# Substitutions in a minibinder against a CENP-V/GFA domain-containing protein

The target is a bacterial CENP-V/GFA domain-containing protein.

Target sequence: MISASCNCGVVRFELTEAPSTLGACYCSRCRKAGASAMVFIKKESLNWVSGQDQIAVYRPQQPYKYKRCFCKICGTSLGEVLSEEASFPVSANVFDGDLGLQVQFEEHVEDKPSWME

Starting minibinder: SRALYLRRLRTFKKAALRHIAESVRETRNRRYAREARKLARRLREASDERLAEVVEEVLEELIRVQERLGAPRKAISKSEDILAAFRFVMEGRL

Co-folded model of the target and the binder:
Amino acid sequence: MISASCNCGVVRFELTEAPSTLGACYCSRCRKAGASAMVFIKKESLNWVSGQDQIAVYRPQQPYKYKRCFCKICGTSLGEVLSEEASFPVSANVFDGDLGLQVQFEEHVEDKPSWME
Amino acid sequence: SRALYLRRLRTFKKAALRHIAESVRETRNRRYAREARKLARRLREASDERLAEVVEEVLEELIRVQERLGAPRKAISKSEDILAAFRFVMEGRL
């Protein structure tokens, strides 16, 4: 089991399978969410422990479709954790241990701020 | 632009090829190795015009071969994750 939690600990979930694909996106939307690093997880691997009802969802304006979830108490970005898709991105930052992954793809590198070099 | 689009496709091509190569090195199943090498060749030989289609087809077929021939769950999971990331990125969902 791989555990994940928000900063305040109210939202907790576990994965039955380790994620294997880590990406970074530097677009303004990912940067404003503080969630440029993402892993893809499977819906069937995700087990809720507590606090699912404390998740707020930002529903983006068209044409964007990424419904960014966050803890409504502490603001921790969770990614698309309430997705109905078979697989979806979750913030890499919410996992309690080191996933042992390296960045495998980068998106919107042209928008990467100079301080992140 | 078309150059940025192709760069993105080539990133996923490289990720898929690395994964296939690792899975071939780790397997003792010679039938799996032959099938996976065929898929890798299709991916290497794809034209730029067809690359997006071929990446998706190769990963889908790889998963089917892995399931049929009993590949380790970890290897199947990685194929699934690469395919999911590819679809997410290429559909412009970010």

All structures and effects on binding described here are computed rather than measured.

## Helices 1 and 3 of the binder

Step 1 makes the substitution R10K in the starting design, which serves as the first baseline. Predicted affinity is about the same. Neither Arg10, on helix 1, nor the lysine that replaces it keeps any contact with the target, and the positive charge is conserved. The baseline stays as it is.

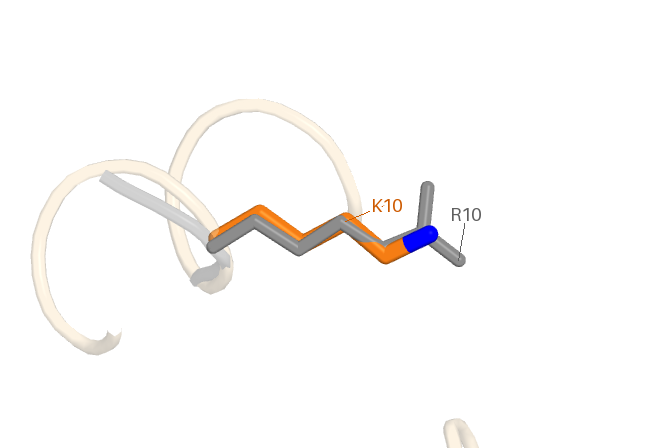
R10K, with the old side chain in gray and the new one in orange; target residues, blue in the close-ups, are too distant to be drawn here. These views use one predicted model apiece and draw its polar contacts as dashes; only those that persist from model to model count as bonds in the text.

Step 2 tries L69E on helix 3, and the substitution is predicted to be harmless. Exchanging a hydrophobic side chain for an acid is a large chemical change, but neither Leu69 nor Glu69 engages the target, which probably explains the indifference. With nothing gained, the binder keeps Leu69.

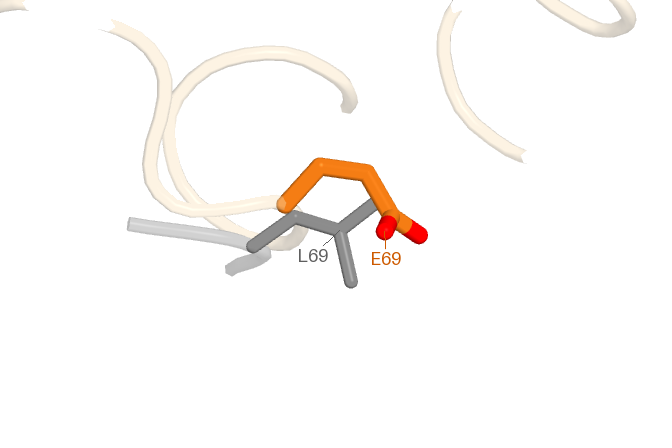
L69E, with no target residue near enough to be drawn.

Step 3 returns to helix 1 with F12V, and the modelled interaction gets weaker. The binder's Phe12 rests against the target's Phe105, whereas the valine variant cannot be placed reliably on the target. A likely reason is that valine is too short to replace the contact between the aromatic side chains. Phe12 stays.

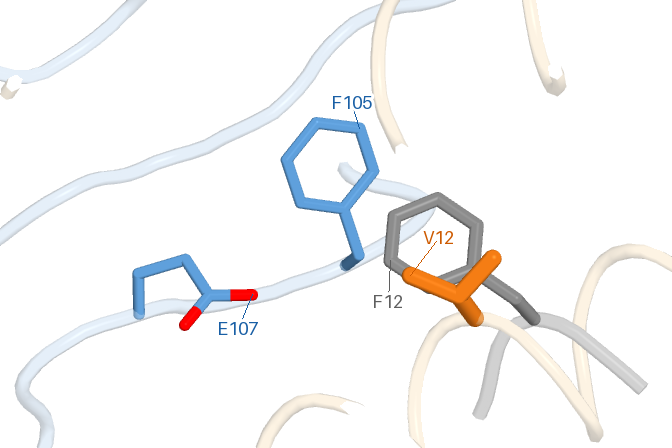
F12V beside the target's Phe105 and Glu107.

## Helix 4 and the target's Glu17 and Lys42

In step 4, S77K on helix 4 is predicted to be harmful. The binder's Ser77 forms hydrogen bonds with the target's Lys42, including through backbone atoms. The variant has no dependable bound arrangement to inspect, but a long, positive side chain could both crowd this site and repel Lys42. The substitution is dropped.

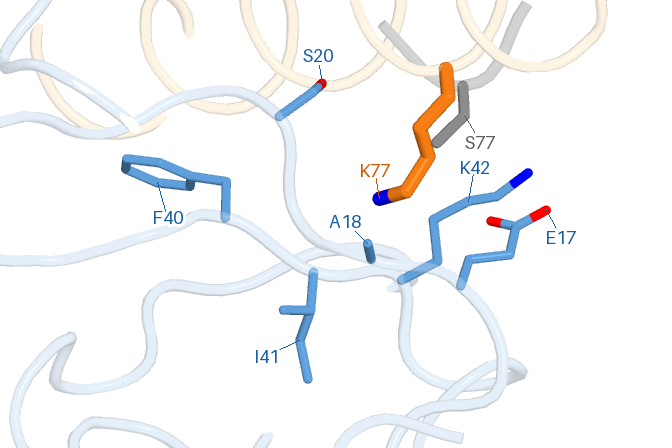
S77K among target residues including Glu17, Ser20, Phe40 and Lys42.

Step 5 introduces R73E one turn earlier on the helix, and predicted affinity is lower. The binder's Arg73 forms a salt bridge with the target's Glu17, although it also lies near the positive Lys42. With glutamate here, the binder's placement becomes uncertain. Reversing the charge presumably turns attraction to Glu17 into repulsion, and any benefit near Lys42 fails to compensate. Arg73 is retained.

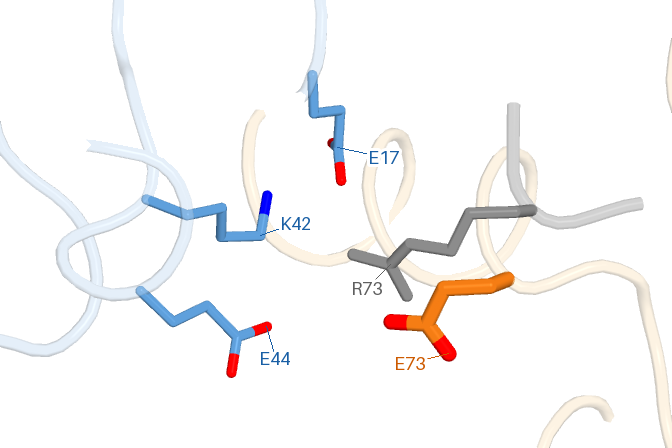
R73E with the target's Glu17, Lys42 and Glu44.

## The C-terminal loop and the length of helix 4

Step 6 makes R93N in the binder's C-terminal loop, and predicted affinity is higher. Arg93 has a salt bridge with the target's Glu80 and a main-chain hydrogen bond with its Tyr66. Asn93 gives these up and lies against the target's Lys65, while farther away the binder's Ser77 gains a hydrogen bond to Glu17 of the target.

Removing a positive charge near Lys65 may help, as may the new bond, but the contacts do not fully explain why the trade is favorable. The design with R93N becomes the baseline.

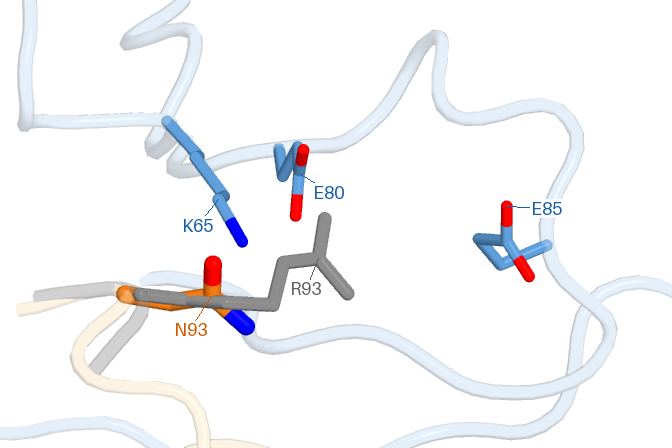
R93N with the target's Lys65, Glu80 and Glu85.

With V89H on helix 4, in step 7, the modelled interaction gets weaker. The binder's Val89 sits against the target's Phe105 and Glu107. His89 still reaches Glu107 but exchanges Phe105 for Met38. Its neighbors in the binder are affected too: Phe88 gains contact with Met38, and Leu94 loses both Met38 and Glu107. The larger, more polar ring appears to disturb packing that valine supports, so Val89 stays.

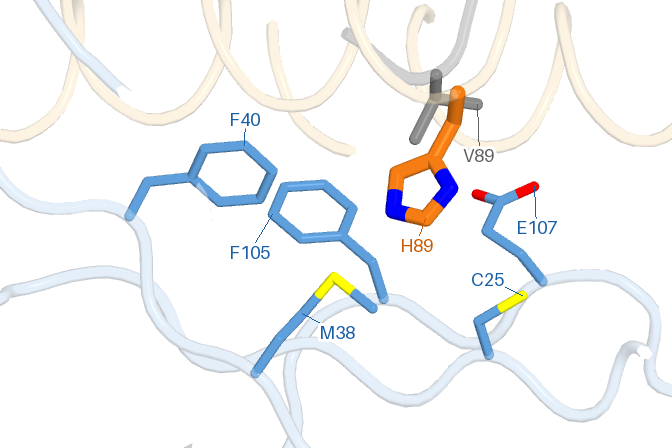
V89H among the target's Cys25, Met38, Phe40, Phe105 and Glu107.

Step 8, S77F, is predicted to be harmful. In the current baseline, the binder's Ser77 hydrogen-bonds to both Glu17 and Lys42 of the target. Phe77 touches the same residues but forms no hydrogen bonds with them. Together with the lysine result, this suggests that the site suits a small polar side chain, and serine is kept.

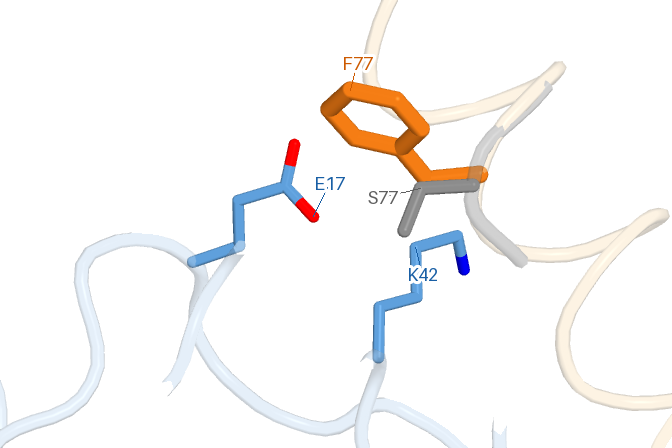
S77F next to the target's Glu17 and Lys42.

Step 9 tries K78R, also on helix 4, and predicted affinity is essentially unchanged. The binder's Lys78 leans against the target's Ser20. Arg78 preserves that contact and adds a hydrogen bond to the Ser20 backbone. An extra bond need not bring a net gain, perhaps because exposed polar groups already bond well with water. The baseline keeps Lys78.

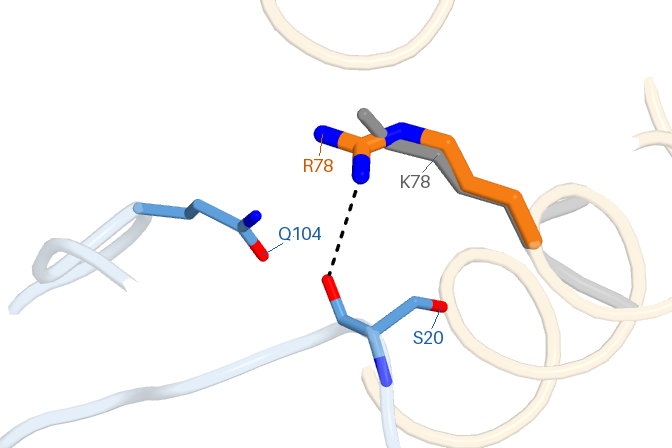
K78R with the target's Ser20 and Gln104.

In step 10, V89K makes the modelled interaction far weaker. Where Val89 meets the target's Phe105 and Glu107, the lysine variant yields no trustworthy complex. A lysine might seem a natural partner for Glu107, but placing a long, charged chain among nonpolar neighbors probably costs more than a salt bridge could return. As with histidine, the result points to a compact hydrophobic residue, and Val89 remains.

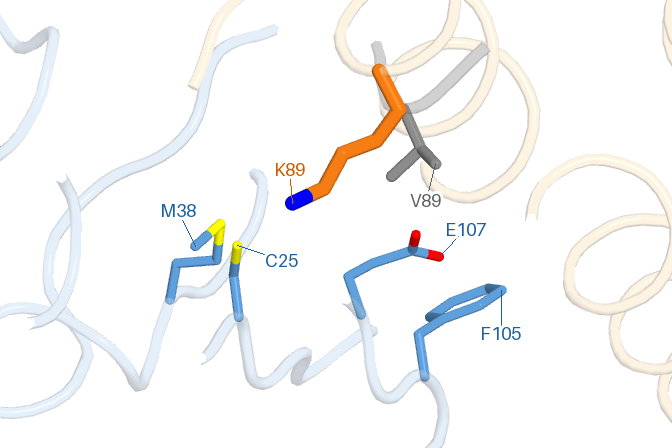
V89K among the target's Cys25, Met38, Phe105 and Glu107.

Step 11 makes R73V, and predicted affinity is lower. The binder's Val73 has no lasting contact with the target, so the salt bridge to Glu17 disappears along with the like-charge pairing near Lys42. Because valine adds no negative charge, losing the bridge may be damaging in itself, although valine's poor fit to helices could contribute. The substitution is discarded.

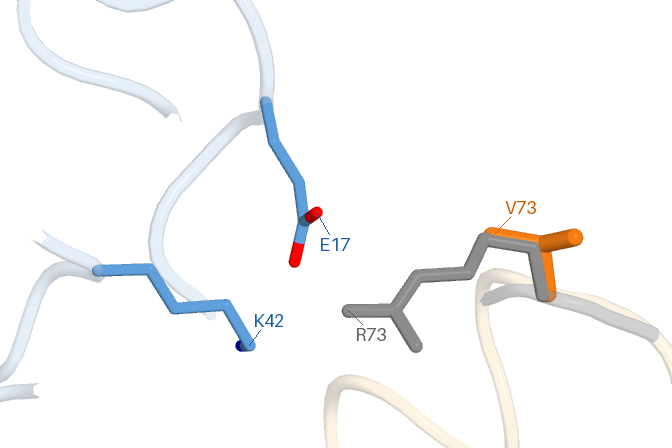
R73V with the target's Glu17 and Lys42.

## The margins of the interface

Step 12, I82H on helix 4, is predicted to be harmless but brings no gain. The binder's Ile82 only grazes the target's Thr21, and His82 does the same. So marginal a contact seems to discriminate little between a hydrophobic side chain and a polar ring. Ile82 is kept.

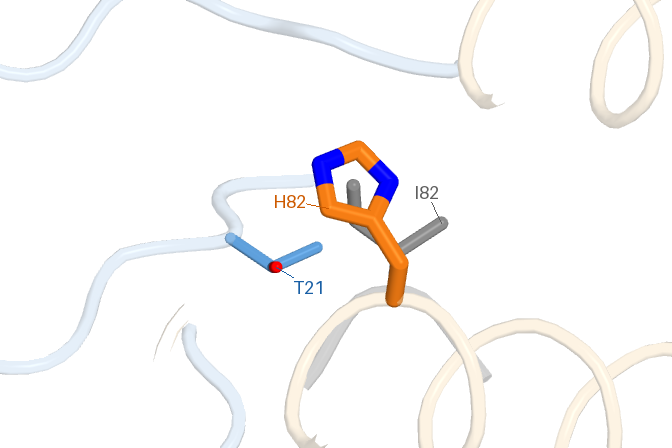
I82H near the target's Thr21.

Step 13 places L4M near the start of helix 1, and the modelled interaction is about as strong as before. The binder's Leu4 just brushes the target's Glu110, and Met4 makes fuller contact. A nonpolar chain lying against a charged residue probably contributes little. The baseline does not change.

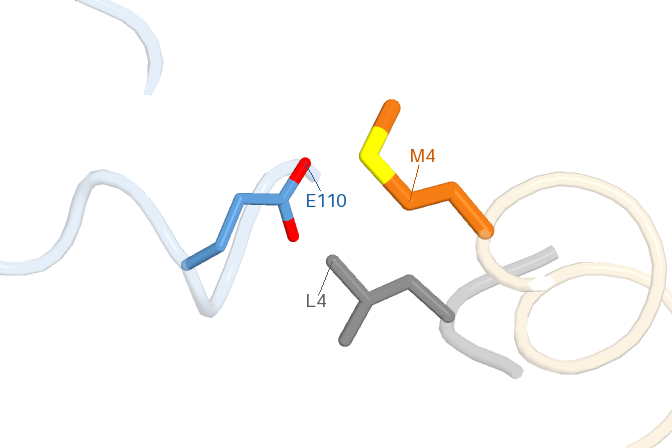
L4M near the target's Glu110.

Step 14 makes A15L farther along helix 1, and it is predicted to be helpful. The binder's Ala15 makes no consistent contact, whereas Leu15 reaches the target's Gln104. It lies about a turn from the binder's Thr11 and Phe12, both of which meet the target's Phe105 in the starting design, so the longer side chain plausibly extends an existing patch. A15L joins R93N in the baseline.

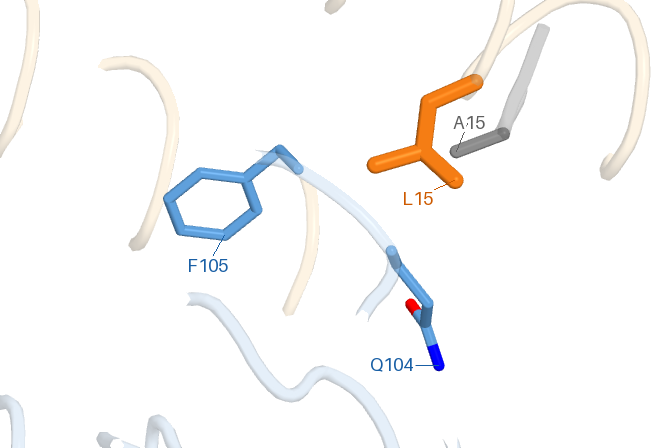
A15L with the target's Gln104 and Phe105.

## The polar contacts of helix 4

In step 15, R73Q makes the modelled interaction weaker. Glutamine is polar and well suited to a helix, yet the binder's Gln73 offers no stable contact in place of the salt bridge to the target's Glu17. In addition, the binder's Asp81 now lies close to that same negative residue. Acidic, hydrophobic and neutral polar replacements all fall short, which suggests that arginine's charge and reach matter. Arg73 stays.

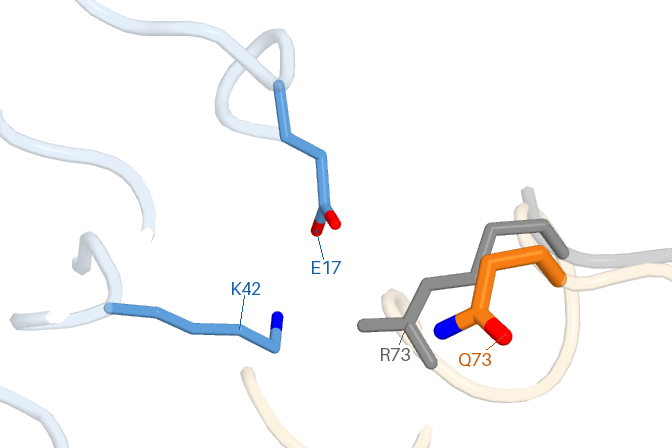
R73Q with the target's Glu17 and Lys42.

Step 16 applies K78R to the baseline that now contains Leu15, and predicted affinity is higher. As in step 9, the binder's Arg78 keeps lysine's contact with the target's Ser20 and bonds to its backbone. This time it also hydrogen-bonds to the target's Thr21 and Gln104, and the binder's Leu94 gains a backbone hydrogen bond to the target's Arg68.

The only sequence difference from step 9 is A15L. Since Leu15 also touches Gln104, it may hold that residue where arginine's guanidinium group can reach it. A substitution that is neutral in one background can thus matter in another, and K78R is carried forward.

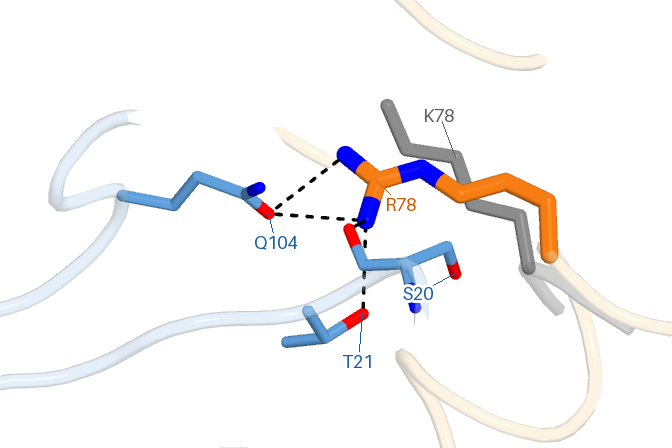
K78R with the target's Ser20, Thr21 and Gln104.

## The interface as a whole

The best design is A15L+K78R+R93N. Its predicted affinity is far higher than that of the starting design, and its interface is modelled with confidence.

Final minibinder: SRALYLRRLRTFKKLALRHIAESVRETRNRRYAREARKLARRLREASDERLAEVVEEVLEELIRVQERLGAPRKAISRSEDILAAFRFVMEGNL

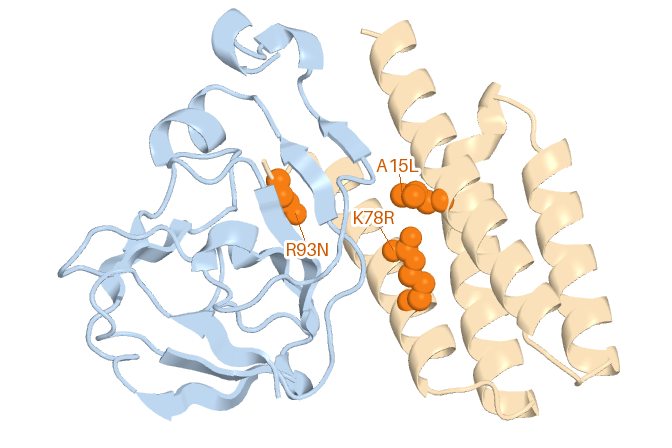
The final complex, with the target in pale blue, the binder in pale orange and the side chains of A15L+K78R+R93N as orange spheres.

The predictions favor a binder whose helix 4 meets the target's Glu17, Ser20, Thr21 and Lys42 with polar groups. That means arginine at binder position 73 for the salt bridge, a small hydrogen-bonding serine at 77, and arginine at 78 when Leu15 is present. The binder's Glu80 and Asp81 also pair with Lys42, though no step tests them.

Around the target's Gln104 and Phe105, the predictions favor hydrophobic side chains of suitable size: an aromatic ring at binder position 12, leucine at 15 and a compact valine at 89. The binder's Ala85, Phe88 and Leu94, also untested, continue this surface across the target's Phe40, Tyr66 and Met38. In the binder's loop, neutral asparagine is preferred to arginine at 93.

The changes to avoid, by these predictions, are removing the positive charge at binder position 73, putting a large side chain at 77, shrinking Phe12, and introducing a larger polar or charged residue at 89. The substitutions tried at 4, 10, 69 and 82, at or beyond the edge of the interface, make little predicted difference.